# Editing a minibinder against 7-carboxy-7-deazaguanine synthase

The target is 7-carboxy-7-deazaguanine synthase (QueE) from *Hyperthermus butylicus*.

Target sequence: MSRSARRKTSALNTVLRVVEVFASIQGEGPFTGTYSVFVRLAGCNLRCPFCDTRYAWSLEAGKPLGVEELVEEIARYEPSLVVITGGEPLLQRHPLNSLVEGLESLGLRVQLETNGILPAPARDEQLWRVYHVVSPKDVPVRVPGAKLHPSWVDYARATGRAWFKFLVANEQHVREVAEYVAKLGIPRSRVYIMPLTPEKLDMKELLELHSRIASLAVKWRLNFSPRLHLLVQLP

Starting binder: GSLEELFEEFYEITYEMLEHIYKAMEAAKRGDEETAKKHIEEALKLSEKLLEIARKAGSPELEKLARHLHETIKEMKEAFEKGDFERAIELMWEIIETVFEIIDIIES

Computed backbone of the complex, before any changes:
Amino acid sequence: MSRSARRKTSALNTVLRVVEVFASIQGEGPFTGTYSVFVRLAGCNLRCPFCDTRYAWSLEAGKPLGVEELVEEIARYEPSLVVITGGEPLLQRHPLNSLVEGLESLGLRVQLETNGILPAPARDEQLWRVYHVVSPKDVPVRVPGAKLHPSWVDYARATGRAWFKFLVANEQHVREVAEYVAKLGIPRSRVYIMPLTPEKLDMKELLELHSRIASLAVKWRLNFSPRLHLLVQLP
Amino acid sequence: GSLEELFEEFYEITYEMLEHIYKAMEAAKRGDEETAKKHIEEALKLSEKLLEIARKAGSPELEKLARHLHETIKEMKEAFEKGDFERAIELMWEIIETVFEIIDIIES
Repeated sequence: MSRSARRKTSALNTVLRVVEVFASIQGEGPFTGTYSVFVRLAGCNLRCPFCDTRYAWSLEAGKPLGVEELVEEIARYEPSLVVITGGEPLLQRHPLNSLVEGLESLGLRVQLETNGILPAPARDEQLWRVYHVVSPKDVPVRVPGAKLHPSWVDYARATGRAWFKFLVANEQHVREVAEYVAKLGIPRSRVYIMPLTPEKLDMKELLELHSRIASLAVKWRLNFSPRLHLLVQLP
Repeated sequence: GSLEELFEEFYEITYEMLEHIYKAMEAAKRGDEETAKKHIEEALKLSEKLLEIARKAGSPELEKLARHLHETIKEMKEAFEKGDFERAIELMWEIIETVFEIIDIIES
């Protein structure tokens, strides 16, 4: 192999701090039901009390993996979708753009999950072209420090590649979401409401909560997101 | 001017600084030296503001981290001037790790 080939590899050879890579079904949002590979990046800028991935909060929870090695690992799963999640993936933004470049070169479809505190992708970033599910944590759940960056609304309008997903427990929460998205100018077609699930629900309670929130989604003319992986007991 | 307001301002400036670091890295990757320099200079200015806020908050831990950010960004500027992109990646990770230390302190 030539020195030129080694140099090109070195220029793309950065690392990500990765907690886990696994195959499952995307259980939430617009791509619900898709056979997916999940890449969970370490480190989060929030400490949500309802977080079910607290093990990803610390950057130290992640192992350094080279971007090229990670692309090869993901490709072996033959995914229909690559879901980049975490923690908060945008805290590793530069190496994340390198991962997206590698995945796109293989024709893989990518979706990012973000709490929206850091700004939306710029036009010159690889992240500009991927799908984003933005989960603001300021309304209705009021996590401290969780302020949606306004660039996400502009990005969604310009590209059509972002959706907004809100955790709700009841109709008062849905009303708050409706007011919030109206104030920000987010169209209902881009808005998902999803059940805020307490940690210790049995299957009957989980189904009942899903039924209640789905009924509210219909009533308020919003999209409904299940937590399908919980219903079918997948990771 | 409560401590909560100072910490919120510290967060906002930290994230703005980090955004400029990432924009500098992306510009340097594509060979746009002028844009990379512009963003690294903005990141330097923001790191100086972090020092001021850390002192107002009376937090020696945040002041130490803000000083480390400032020094690391200066080294990154030098790396860009030398065209040493591999060094810039190392320094970017040092900045990212420092940002997570800041988050841990404020959220604890």

All structures and effects described here are computed predictions, untested by experiment.

## Tyr11→Leu and Phe100→Trp

Editing the binder with Tyr11→Leu in helix 1 and Phe100→Trp in helix 4 is predicted to be strongly deleterious. Tyr11 has no stable target contact, whereas Phe100 sits against the target's Gly43, Cys44, Leu59 and Leu91. An indole may be too large for that patch, but the candidate cannot be placed reliably, so the cause is uncertain. The starting design stays.

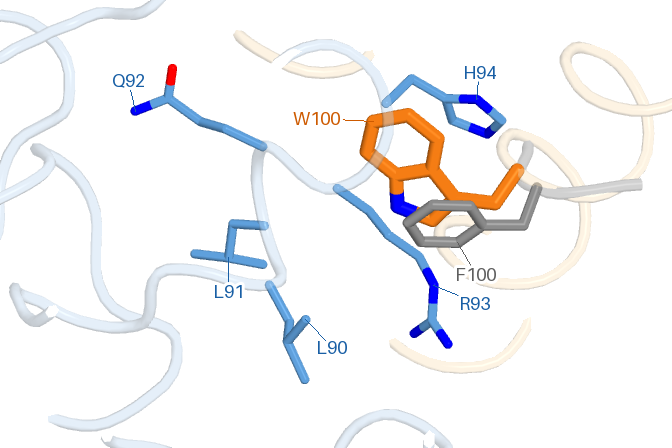
Phe100→Trp, with the old binder overlaid on the new pose, showing the old side chain in gray, the new one in orange and target residues Leu90 to His94 in blue. Throughout, dashed lines are the polar contacts of just the one model drawn; the discussion ignores those that don't recur across predictions.

## Tyr11→Leu and Met25→Leu

Pairing Tyr11→Leu with Met25→Leu, both in helix 1, is predicted to be strongly beneficial, and both edits are carried forward. Leu25 rests on the target's His94 just as methionine does, position 11 still has no steady partner, and the binder's Glu107 loses its packing against target Arg47. These contacts do not explain the gain. Leucine favors helices and might stabilize the binder itself.

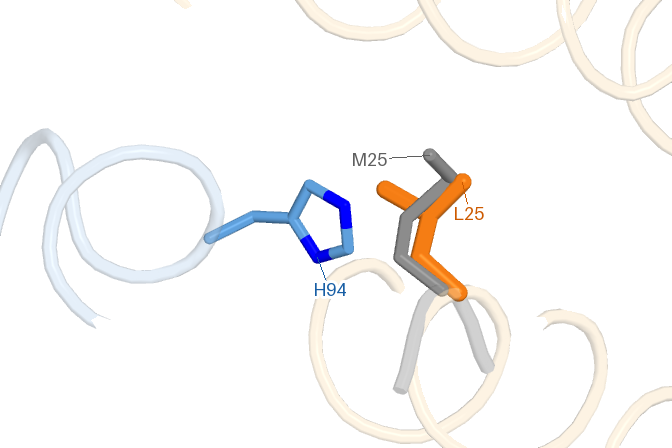
Met25→Leu beside the target's His94.

## Glu19→Leu and Leu25→Met

The candidate with Glu19→Leu and Leu25→Met is predicted to be strongly deleterious and is dropped. In the best design so far, Glu19 on helix 1 lies against the target's Pro119 and forms a salt bridge with its Arg93. Leucine cannot pair with that charge, which may matter, but so may the return to Met25. The new pose is too uncertain to interpret.

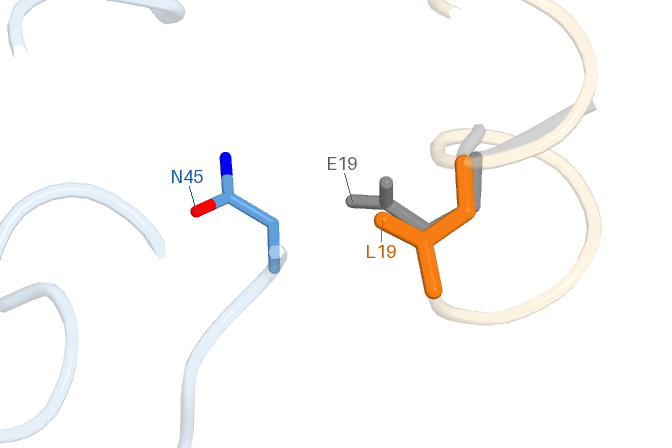
Glu19→Leu with target Asn45, the old binder superposed on the new pose.

## Leu25→Met and Glu107→Trp

Together, Leu25→Met and Glu107→Trp are predicted to be beneficial, and this becomes the best design so far. Position 25 keeps its contact with target His94. On helix 4, Glu107 only grazes the target's loops, while tryptophan covers their Arg47, Pro144 and Gly145 and hydrogen-bonds to the backbone of target Asn45. A broad ring suits the flat surfaces of arginine, proline and glycine, a plausible reason for the gain, although the two edits are not separated.

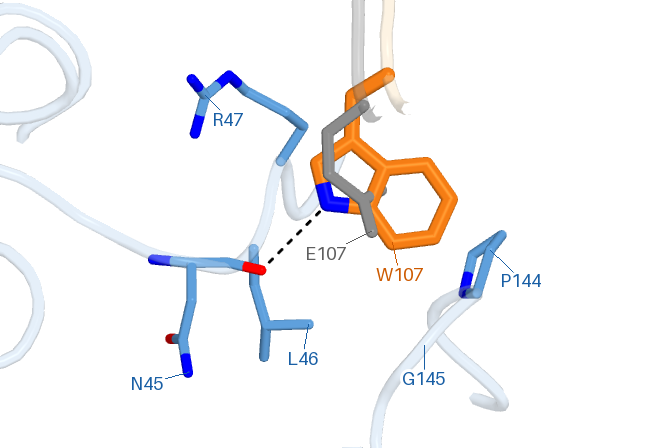
Glu107→Trp among target residues Asn45, Arg47, Pro144 and Gly145.

## Glu8→Asp, Glu16→Asp and Trp107→Glu

Combining Glu8→Asp, Glu16→Asp and Trp107→Glu is predicted to be deleterious, so none is kept. Positions 8 and 16 on helix 1 make no lasting target contact with either acid. Glu107 gives up the ring's packing and its hydrogen bond to target Asn45. A few contacts appear along helix 1, apparently too little to compensate, and aspartate's low helix propensity could add to the cost.

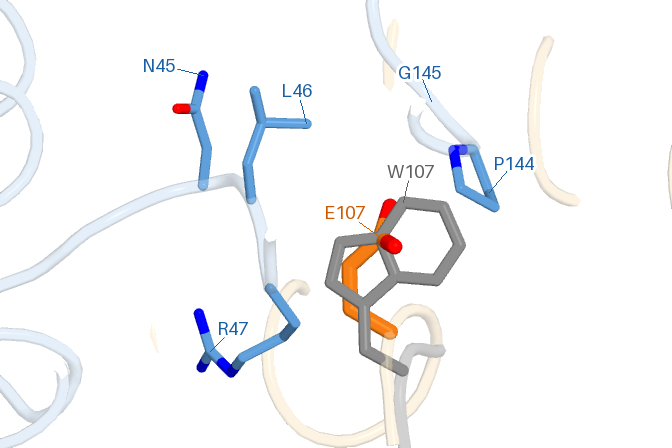
Trp107→Glu with the target's Asn45, Arg47, Pro144 and Gly145.

## Tyr22→Ser and Asp104→Gln

The predicted effect of Tyr22→Ser with Asp104→Gln is neutral, and the best design so far stands. Tyr22 on helix 1 hydrogen-bonds to the backbone of target Leu91 and leans on Arg93 and His94 beside it; serine reaches only Arg93. On helix 4, Gln104 loses aspartate's salt bridge to target Arg47. New contacts elsewhere, including binder Leu18 against target Leu91, may offset these losses, or the lost interactions may be worth less than they look.

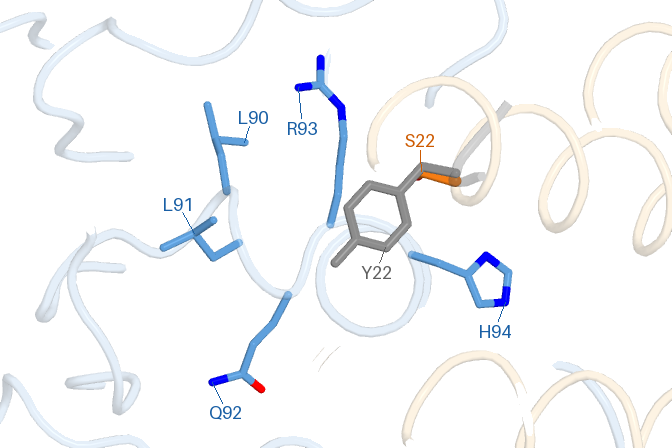
Tyr22→Ser beside the target's Leu91, Arg93 and His94.

## Glu19→Tyr and Lys23→Arg

Two helix 1 edits, Glu19→Tyr and Lys23→Arg, are predicted to be neutral as a pair and are not adopted. Tyr19 keeps the contact with target Pro119 and adds one with target Arg93. Arg23 forms a salt bridge to target Asp124, where lysine has no steady partner. The chemistry looks complementary, yet the added contacts bring no clear improvement.

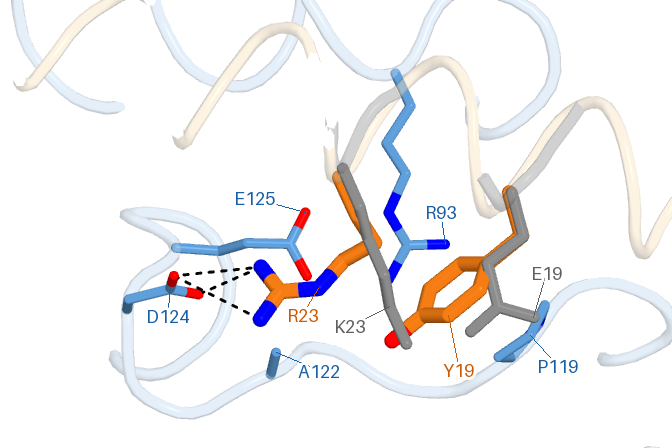
Glu19→Tyr and Lys23→Arg with target residues Arg93, Pro119 and Asp124.

## Glu26→Asp, Lys29→Glu and Trp107→Glu

A candidate carrying Glu26→Asp, Lys29→Glu and Trp107→Glu is predicted to be strongly deleterious and is set aside. Before the edits, Glu26 on helix 1 hydrogen-bonds to target His94, and nearby Lys29 pairs with target Glu101. Afterwards no dependable pose emerges. Shortening the first side chain, reversing the second's charge opposite an acid, and removing the ring at 107 could each contribute.

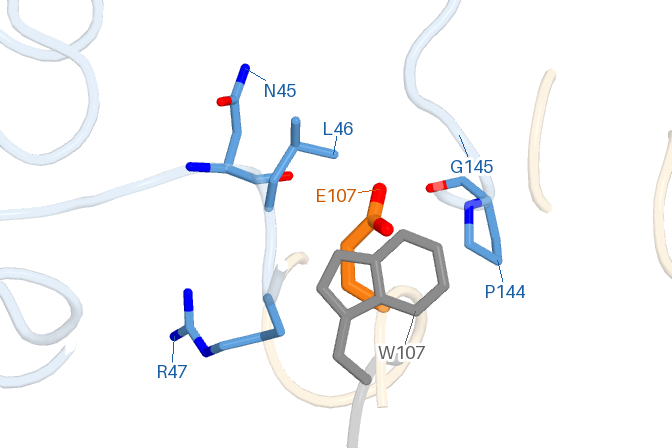
Trp107→Glu shown with target residues Asn45 to Arg47, Pro144 and Gly145.

## Ile89→Ala, Glu90→Asp and Trp107→Glu

In helix 4, the combination of Ile89→Ala, Glu90→Asp and Trp107→Glu is predicted to be deleterious and is not retained. Ala89 picks up a contact with target Leu12 that isoleucine lacks, position 90 stays out of the interface, and Glu107 again merely brushes the loops that tryptophan covers. The binder also loses Tyr15's packing on target Asn45 and Arg30's salt bridge to target Asp124, so the cost may be shared.

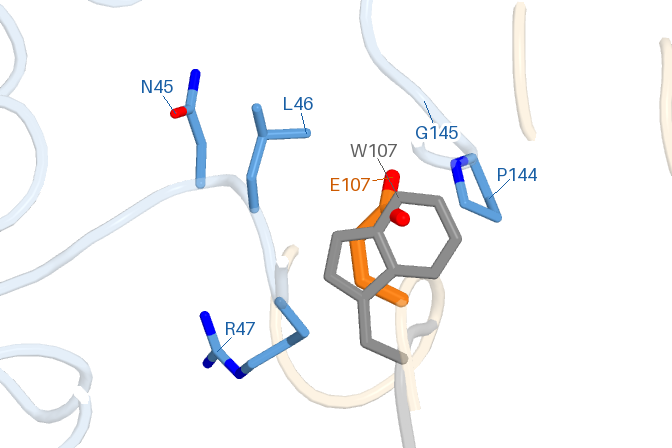
Trp107→Glu near the target's Asn45, Arg47 and Pro144.

## Glu19→Tyr, Phe100→Leu and Trp107→Tyr

Introducing Glu19→Tyr, Phe100→Leu and Trp107→Tyr is predicted to be beneficial, and all three enter the best design so far. Tyr19 spans the target's Arg93 and Pro119, where glutamate meets only the proline. Leu100 keeps target Gly43 and Leu59 but releases Cys44 and Leu91. Tyr107 lies on target Leu46, Arg47 and Pro144, with its hydrogen bond going to the backbone of Pro144 instead of Asn45.

Meanwhile, binder Tyr15 gains hydrogen bonds to the side chain and backbone of target Asn45, and binder Tyr22 trades packing on target His94 for Leu91. Smaller side chains on helix 4 may let helix 1 settle differently, but no single edit can take the credit.

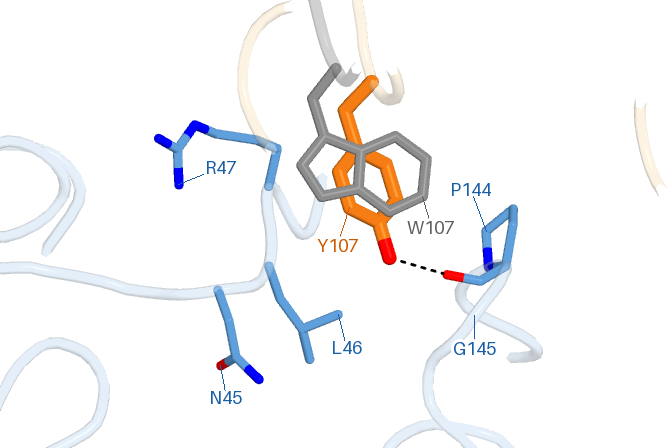
Trp107→Tyr with target residues Asn45, Leu46, Arg47 and Pro144.

## Tyr19→Trp, Leu100→Phe and Tyr107→Glu

For Tyr19→Trp with Leu100→Phe and Tyr107→Glu, the predicted effect is strongly deleterious, and the edits are discarded. The candidate has no reliable placement, so its contacts cannot be read. It enlarges the side chains facing target Pro119 and Leu59 while removing the ring on target Pro144, any of which might disturb the fit.

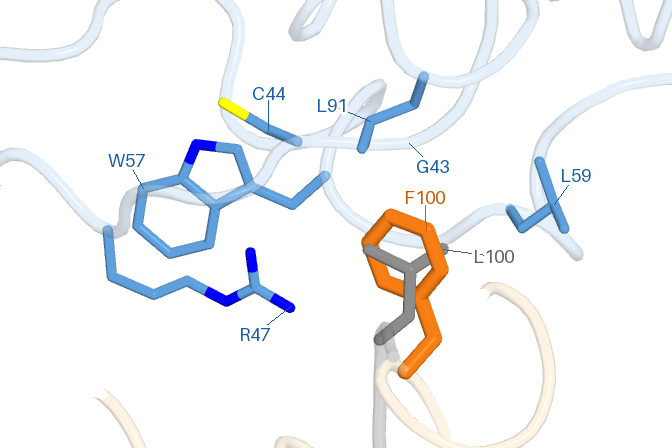
Leu100→Phe with the target's Gly43, Cys44, Leu59 and Leu91.

## Tyr19→Phe, Leu100→Phe and Tyr107→Glu

The set Tyr19→Phe, Leu100→Phe and Tyr107→Glu is also predicted to be strongly deleterious, leaving the best design so far unchanged. Again the pose is unresolved. Phenylalanine is smaller than tyrosine, so extra bulk at 19 cannot explain both this candidate and the previous one. They share the edits at 100 and 107 and the loss of Tyr19's hydroxyl.

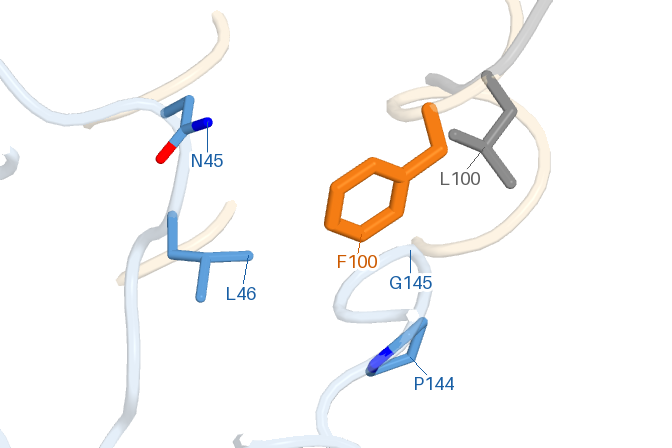
Leu100→Phe with target Asn45, Leu46, Pro144 and Gly145, the old binder overlaid on the new pose.

## Leu11→Asn, Glu90→Asp and Leu100→Phe

Taken together, Leu11→Asn, Glu90→Asp and Leu100→Phe are predicted to be strongly deleterious, and none is carried forward. Leu11 only skims target Gly145, and neither Asn11 nor either acid at 90 holds a target contact. Phe100 regains target Cys44 and Leu91, but binder Tyr15 loses its hydrogen bonds to target Asn45, as does binder Tyr22 to the target's Leu91 backbone. A polar residue with poor helix propensity at 11 may unsettle helix 1, or the larger residue at 100 may shift it.

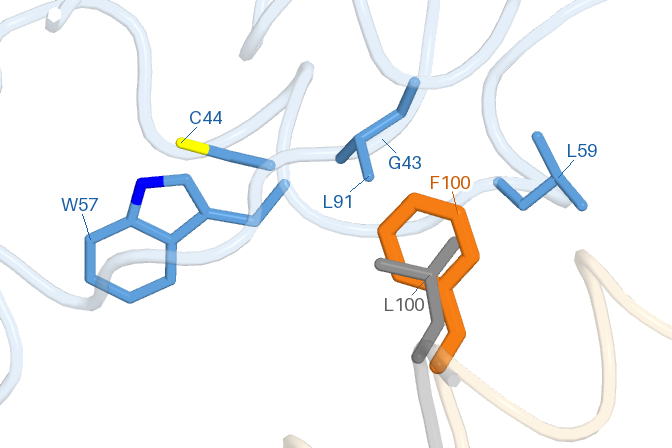
Leu100→Phe beside target residues Gly43, Cys44, Leu59 and Leu91.

## Tyr107→Val

On its own, Tyr107→Val is predicted to be neutral, so tyrosine stays. Valine keeps the packing against target Arg47 but loses Leu46 and Pro144, including the backbone hydrogen bond. Elsewhere, binder Glu12 gains a salt bridge to target Lys147, while binder Tyr15 and Tyr22 lose some contact. An aromatic ring thus appears dispensable here, and nonpolar surface against the arginine may be enough.

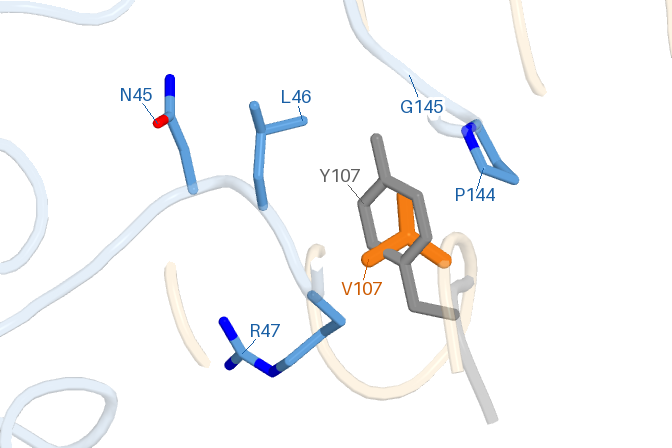
Tyr107→Val with the target's Leu46, Arg47 and Pro144.

## The best design

The overall best carries Tyr11→Leu, Glu19→Tyr, Phe100→Leu and Glu107→Tyr. Relative to the start, this set is predicted to be strongly beneficial, and the interface is modelled with confidence.

Final binder: GSLEELFEEFLEITYEMLYHIYKAMEAAKRGDEETAKKHIEEALKLSEKLLEIARKAGSPELEKLARHLHETIKEMKEAFEKGDFERAIELMWEIIETVLEIIDIIYS

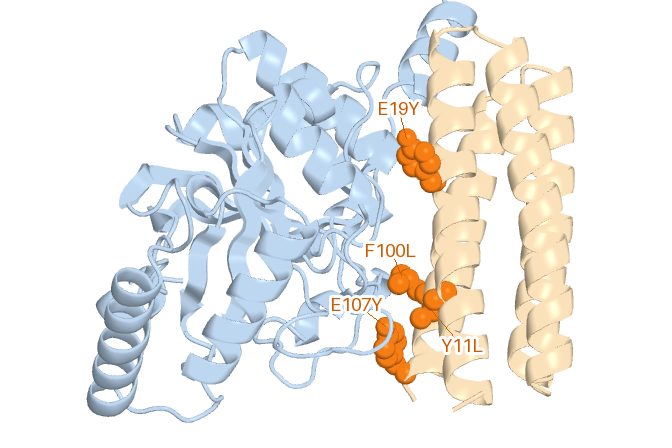
The whole final complex, with the target pale blue, the binder pale orange and side chains that differ from the start as orange spheres.

## What this target wants from a binder

The predictions favor an interface built from helices 1 and 4. On helix 1, tyrosines supply packing and hydrogen bonds: Tyr15 meets target Asn45, Ile117 and Leu118, Tyr19 meets target Arg93 and Pro119, and Tyr22 meets target Leu91. Methionine or leucine at 25 covers target His94. Polar residues complete this face, with Glu26 at target His94, Lys29 at target Ser98, and Lys23 and Arg30 at target Asp124.

On helix 4, the favored side chains are mostly hydrophobic: Met92 against target His94, Trp93 across target Arg17, Leu59, Gln92 and Pro95, Leu100 on target Gly43 and Leu59, and Ile103 on target Asn45 and Arg47. Tyrosine and valine serve about equally at 107, and tryptophan also fits. Leucine at 11 accompanies the better designs despite hardly reaching the target, whereas Tyr22 and Asp104 can be replaced together at little predicted cost.

The predictions disfavor candidates that restore glutamate at 107, put tryptophan at 100 or asparagine at 11, place leucine, phenylalanine or tryptophan at 19, or combine Asp26 with Glu29. Each of these appears only alongside other edits, so the warnings apply most firmly to the combinations.